An antibody Fv designed against UPF0235 protein GX298_08445

Target, UPF0235 protein GX298_08445 from Planctomycetota: MSKRADKTADTSEVSPVPFARFTVKVVPGSSRTQCCGVHDGMMRIRLAAPPEKGKANKALIAYLAGLLSVKKNAVRILSGQAAPIKQIVVEGLDDATVTACLDRATS

Starting Fv: VH: EVQLAESGGGLVQPGGSLRLSCAASGFTLSRYYMHWVRQVTGNGLEWVSTIRQWGNKFYSDSVKGRFTVSRENAKNALFLQINGLRAGDTAVYYCARELRNSYAALELWGRGTLVTVSS VL: DIQMTQSPSSLSASLGDRVTITCRASQTDFNFLNWYQQKPGKAPKLLIYGASFLAIGVPSRFSGSGSGTDFTLTISSLQPEDFATYYCQQPVFDEKYTFGQGTRLEIK

Co-folded model of the target and the binder:
């Protein structure tokens, strides 16, 4: 954690908003959306979503937002919109918090 | 006291290999994104590799396929296996810890270890 | 290869001068632009992160600004310990990282 830097570093009176960046792999064939554990540095997520690609991404964002207790607009897909491997950013949580939450959600 | 300490540099022939080590003290290395950055004497900084909390790994194009980053959590240490060494790989190699707020800033640096590839 | 361009490459300045160094970043999704100071024989030291946030222990004469592709590091009143090389840095596509070529600040 960046201790004093969050409070003393700038012209702002508030600490910088934290972000978390992580990789997911969307895996096929699920009646229910769930975290399936980390493999090759990626959280595998089985996604229960309609076949249309845009609906799958919306379902993933909604799942992660709910799981992490953040608003949907705080969760964004940085890359991989059309691919199973996706880079995710979450505004408002740091890497350690997200990692712990996703690990707990597994199994 | 929070520190990073690199070791394992030295003189090596072209095509040779070295294993660089970075020992972390005062913090748990696996909770952070960790990096290798190198610097040719008198020149700028070049990012080499990253390993993230879940163990996914990223490399610059200049080293991909030749270098492998890893860590050993029991030793609280980061490693860089550097193979197929060329004259252009001669540099001081730093390990660095990324600020956890994910601004991708490298907040803590070791003192570096020198790799020299002789011709 | 994606590259960042710093200006100037070098400059000479006197104690007490206001110094401005600029960085033109490659286009990215975020303003995650960071600044480092490096003295000869030493490792780099983080000065500014996220374009404008001062790192712990960095004097308030250092400031950062900018967004998009144009970023600035300012030293409001140059001190003897500020003579060093300065680098900007940014994460880029595919989770890679890029440094600027550096700006060498020398005593006049």

The site centered on a target strand carrying F19, R21, F22 and T23. It extended to the target loop around P16, the region from V38 to M43, a helix bearing D95, T99 and L102, and neighboring strands bearing R76, Q87 and V89. All structures and binding outcomes described here came from a predictive model, and none was measured.

Binder residues are labeled heavy or light and numbered sequentially along each chain. Each candidate was made from, and compared with, the best design up to that point, called the working design.

(1) Heavy Y33->F was disfavored by the calculation. The CDR-H1 tyrosine had hydrogen-bonded to the backbone of target R21 and rested against target D95, while the mutant could not be placed reliably on the target. Phenylalanine lacks only the hydroxyl, which suggests that this group helped in the context of the starting Fv.

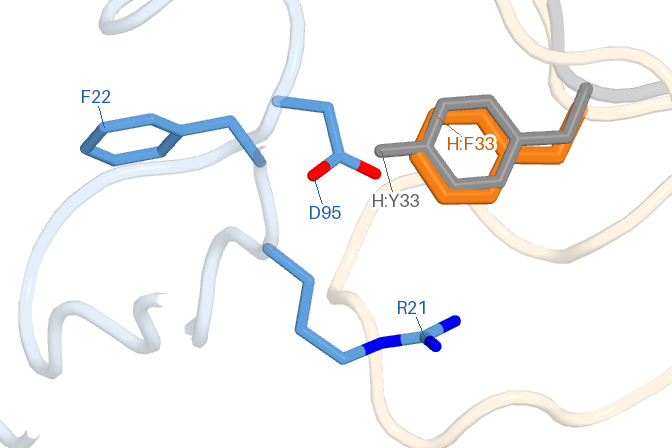
Heavy Y33->F near target R21, F22 and D95, with the old side chain in gray, the new one in orange and target residues in blue. Only one of the repeated predictions is pictured each time, with dashes for its possible hydrogen bonds; the text counts only contacts that most of the models share.

(2) Heavy W54->Y was predicted to bind more weakly. This CDR-H2 tryptophan had lain against a largely nonpolar patch formed by target F22, V38, G41, M43, T99 and L102. The candidate's binding geometry was uncertain, but a smaller, more polar ring plausibly covered that patch less well.

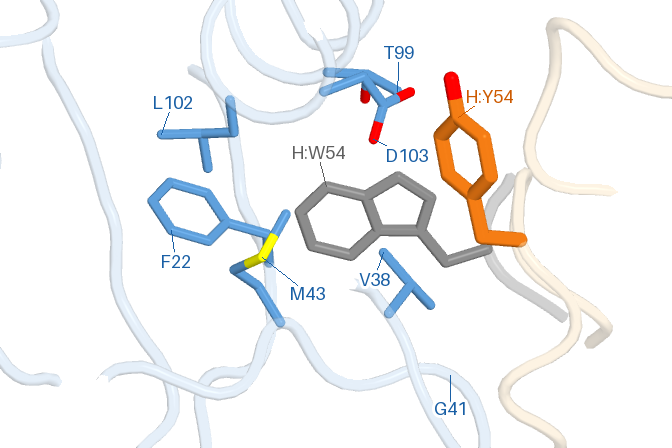
Heavy W54->Y, overlaid on the earlier pose, among target F22, V38, M43, T99 and L102.

(3) Heavy E98->Y ranked worse. The CDR-H3 glutamate had formed a salt bridge with target R21, which a bulky, neutral tyrosine cannot reproduce. Loss of that charge pair is a likely cause, although no dependable model of the new complex emerged.

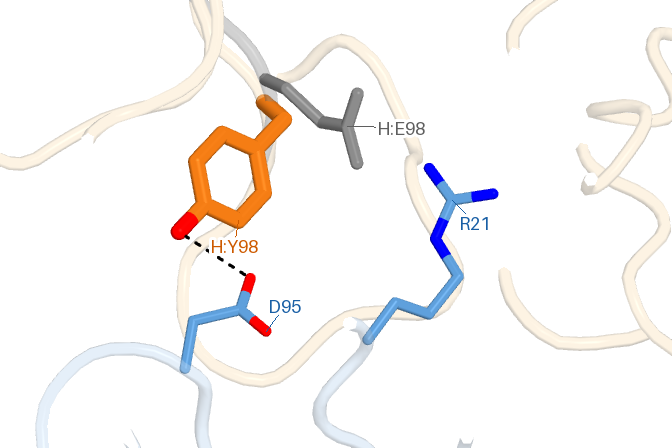
Heavy E98->Y beside target R21 and D95.

(4) With heavy Y103->L + light L54->H, predicted binding was weaker. Heavy Y103 had contacted target P16 and F19 and hydrogen-bonded to the backbone of target V17, whereas light L54 had no consistent partner. Leucine offers neither the ring nor the hydroxyl, but the mutations were not separated and the new pose was unresolved, so the cause remained open.

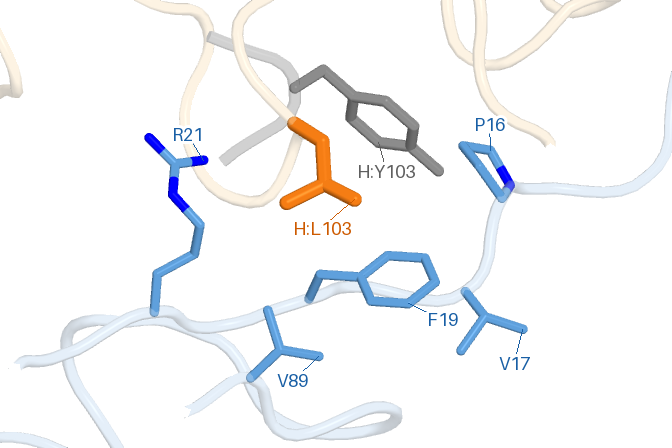
Heavy Y103->L with target P16, V17, F19, R21 and V89.

(5) Light F32->S was strongly disfavored. The CDR-L1 phenylalanine had sat against target F19, and the serine variant yielded no trustworthy complex. A small polar side chain probably could not replace the nonpolar surface shared by the two rings.

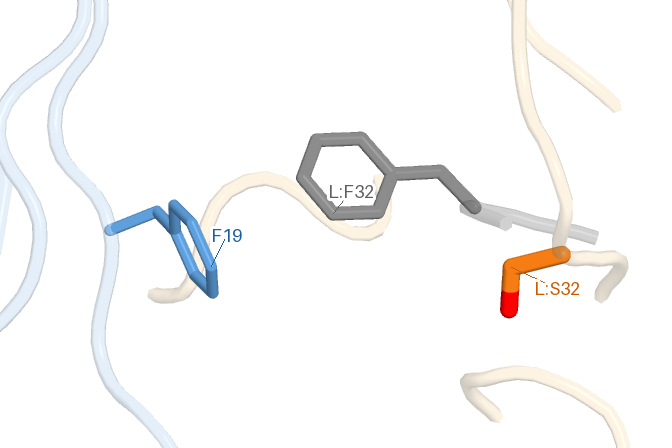
Light F32->S next to target F19.

(6) Heavy R52->Y + heavy N101->T ranked far worse. Heavy R52 had placed a positive charge near target R21, and heavy N101 had touched target P18 while pairing its backbone with that of target F19. Removing the apparent repulsion brought no net benefit in this combination. A β-branched threonine might have disturbed the backbone pairing, but the candidate's placement was uncertain and neither mutation was tested alone.

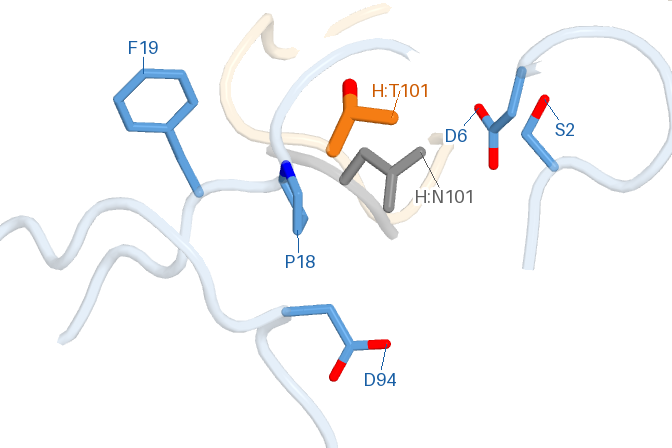
Heavy N101->T, overlaid on the earlier pose, near target P18, F19 and D94.

(7) Heavy Q53->K + heavy A104->Q was far inferior by the score. Heavy Q53 had only grazed target D95, A96 and T99, and heavy A104 had scarcely reached target R21. These marginal contacts did not explain so large a loss, and no reliable pose was available to show new ones. The starting Fv remained the working design.

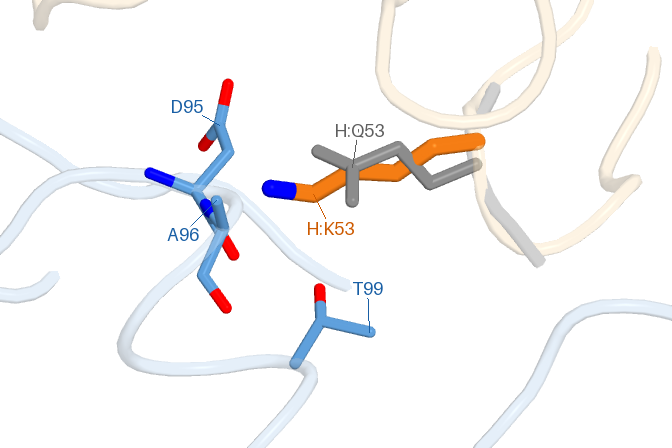
Heavy Q53->K, overlaid on the earlier pose, beside target D95, A96 and T99.

(8) Heavy N56->Y + light F53->Y was predicted to bind much more tightly and became the working design. Heavy N56 had hydrogen-bonded to target T23 and the backbone of target G41, while the tyrosine instead lay across target T23, G41 and M42. Nearby, heavy R52 gained packing against target R21 and a hydrogen bond to target T23, and heavy W54 reached target M42. Light position 53 contacted target P16 with either ring. The pattern suggests a closer fit of CDR-H2, although the gain can be assigned only to the pair.

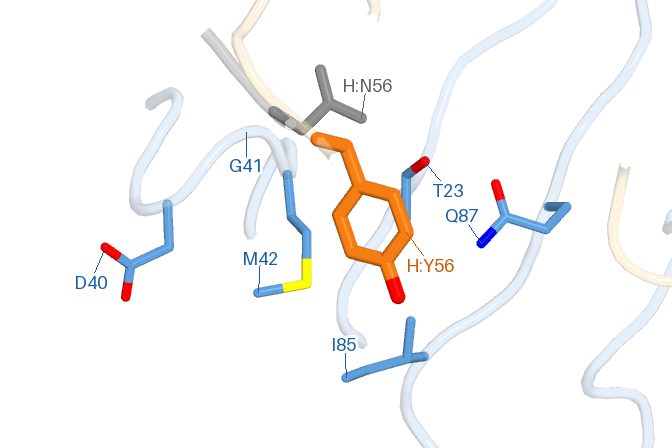
Heavy N56->Y among target T23, D40, G41, M42, I85 and Q87.

(9) Heavy Y33->I + light F30->E ranked far worse than the new working design. Heavy Y33 had leaned on target R21 and hydrogen-bonded to its backbone, but isoleucine hardly reached it. Light F30 had covered target F19, R76 and V89, and glutamate exchanged this for a salt bridge with target R76. The binder shifted, losing the bond from heavy R52 to target T23 and the contact of heavy W54 with target M42. One new charge pair apparently could not offset the removal of two aromatic rings.

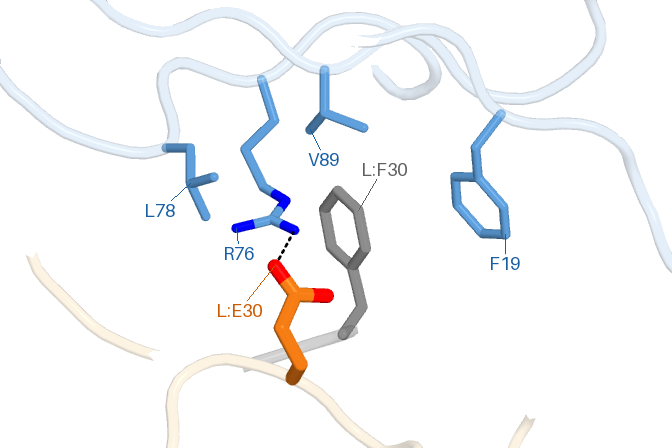
Light F30->E with target F19, R76, L78 and V89.

(10) Heavy W54->Y, repeated in the new background, made predicted binding much weaker. Tyrosine retained contact with target V38, G41 and T99 and added a hydrogen bond to target D103, but it lost target F22, M42, M43 and L102. Together with candidate 2, this suggested that the broad nonpolar face of tryptophan mattered more than an extra polar bond.

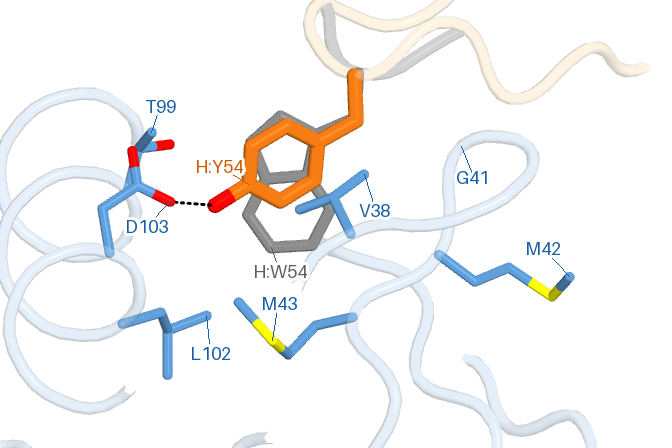
Heavy W54->Y among target V38, G41, M42, M43, T99, L102 and D103.

(11) Heavy Y33->E left the ranking essentially unchanged and was not retained. A salt bridge with target R21 replaced the tyrosine's packing and backbone hydrogen bond there. Meanwhile, heavy R52 lost its packing against target R21 and its bond to target T23, and heavy Y103 lost its bond to the backbone of target V17. The gain and losses may have roughly canceled.

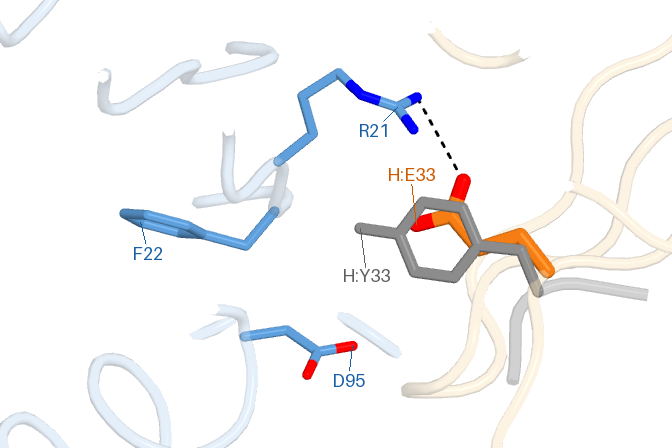
Heavy Y33->E near target R21, F22 and D95.

(12) Heavy A104->H was inferior by the score. Where alanine had only brushed target R21, histidine pressed against target F19 and hydrogen-bonded to its backbone. The pose moved, and heavy S102 gained contacts with target F19 and D94. However, heavy E98 lost its salt bridge with target R21 and approached the negative charge of target D95. Heavy W54 also lost target M42, and heavy Y103 its bond to target V17. Accommodating the larger side chain seems to have cost more than its contacts returned.

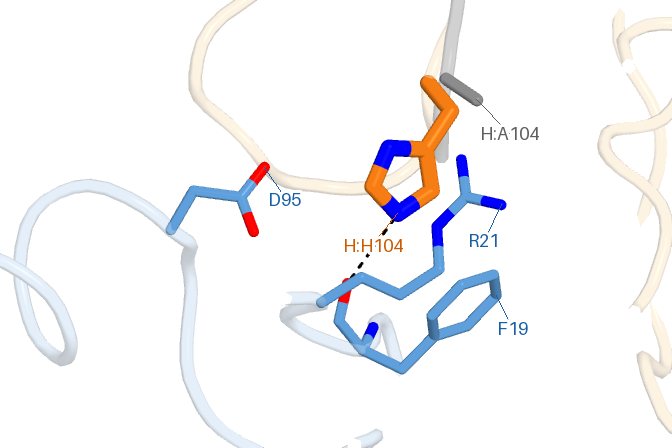
Heavy A104->H, with the previous binder overlaid on the new pose, near target F19, R21 and D95.

(13) Heavy W54->K + light Y53->R was predicted to bind far more weakly. The tryptophan had filled the patch around target F22, M43 and L102, and the tyrosine had rested on target P16. No dependable pose was obtained. Flexible, charged side chains would be expected to suit both nonpolar surfaces poorly, though their separate effects were unknown.

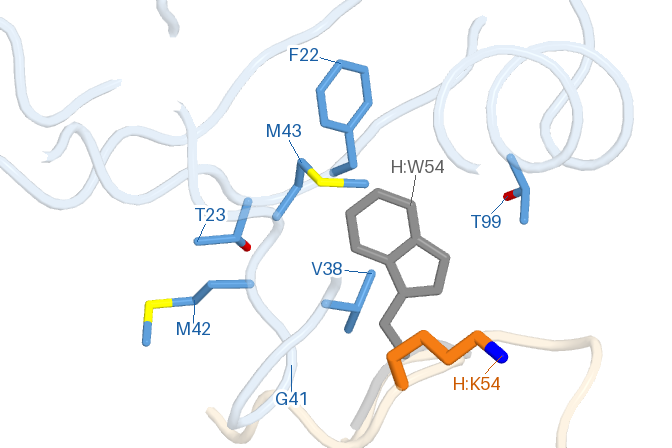
Heavy W54->K, overlaid on the earlier pose, among target F22, V38, M42, M43 and T99.

(14) Heavy Y33->F, repeated in the new background, was favored by the calculation and carried forward. Phenylalanine kept the packing against target R21 while giving up the hydrogen bond to its backbone. The same mutation had ranked worse in candidate 1, when the original ring lay against target D95. The mutations of candidate 8 may have seated the ring on target R21 so that the hydroxyl became dispensable, but the contacts did not show why removing it helped.

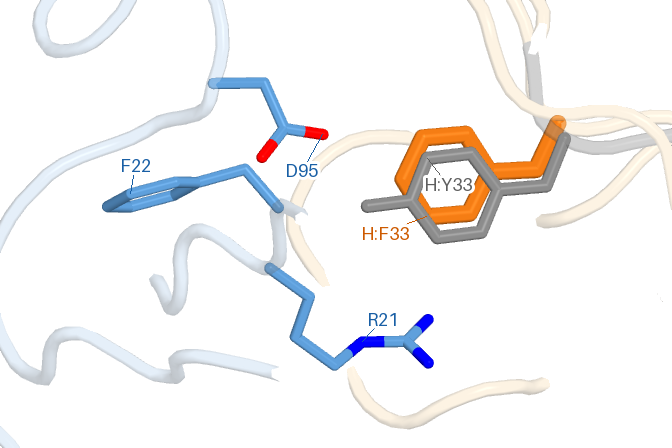
Heavy Y33->F beside target R21, F22 and D95.

(15) Heavy N101->T + light F93->G ranked far worse and was discarded. Heavy N101 had paired its backbone with that of target F19, contacted target D94 and D95, and hydrogen-bonded to the backbone of the latter. Threonine kept only the contact with target D94. Light F93 had no stable target contact, and glycine merely skimmed target L78. Heavy W54 also lost a hydrogen bond to target T99. As in candidate 6, threonine may have distorted CDR-H3, but glycine could also have loosened CDR-L3.

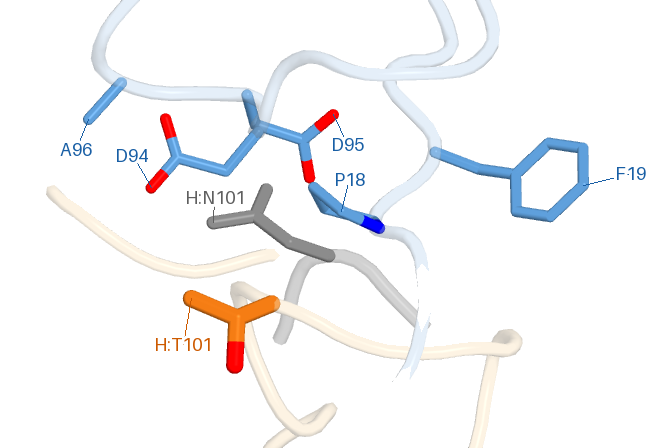
Heavy N101->T with target P18, F19, D94, D95 and A96.

Candidate 14 was the best design overall. It carried heavy Y33->F + heavy N56->Y + light F53->Y, ranked far better than the starting Fv, and had a confidently predicted interface.

Final Fv: VH: EVQLAESGGGLVQPGGSLRLSCAASGFTLSRYFMHWVRQVTGNGLEWVSTIRQWGYKFYSDSVKGRFTVSRENAKNALFLQINGLRAGDTAVYYCARELRNSYAALELWGRGTLVTVSS VL: DIQMTQSPSSLSASLGDRVTITCRASQTDFNFLNWYQQKPGKAPKLLIYGASYLAIGVPSRFSGSGSGTDFTLTISSLQPEDFATYYCQQPVFDEKYTFGQGTRLEIK

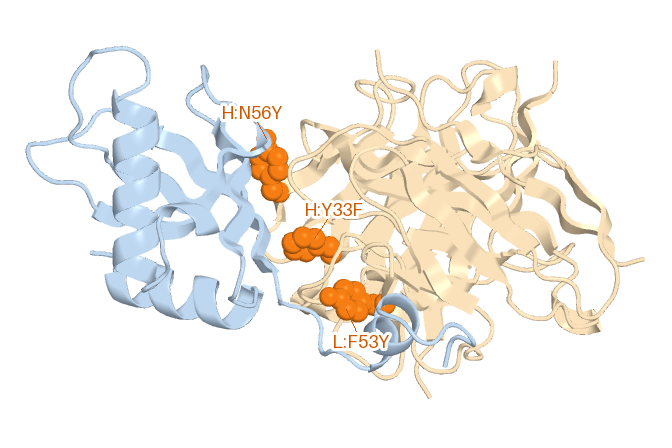
The final complex, with the target in pale blue, the binder in pale orange and side chains that differ from the start as orange spheres.

Against this target, the predictions favored broad aromatic coverage of nonpolar surfaces. Single mutations supported tryptophan at heavy 54, against target F22, M43 and L102, and phenylalanine at light 32, against target F19. Paired mutations pointed less directly to tyrosine at heavy 56 over target T23 and M42, and to aromatic rings at heavy 103, light 30 and light 53 around target P16 and F19.

Near target R21, the calculation favored glutamate at heavy 98 for a salt bridge and a small residue at heavy 104. Phenylalanine was preferred at heavy 33, but only once heavy Y56 and light Y53 were present. Keeping heavy N101, with its backbone bond to target F19, also appeared preferable, on evidence from pairs alone. The predictions argued against shrinking or charging the aromatic residues on the nonpolar patches, and against adding a hydrogen bond or salt bridge at the expense of the surrounding fit.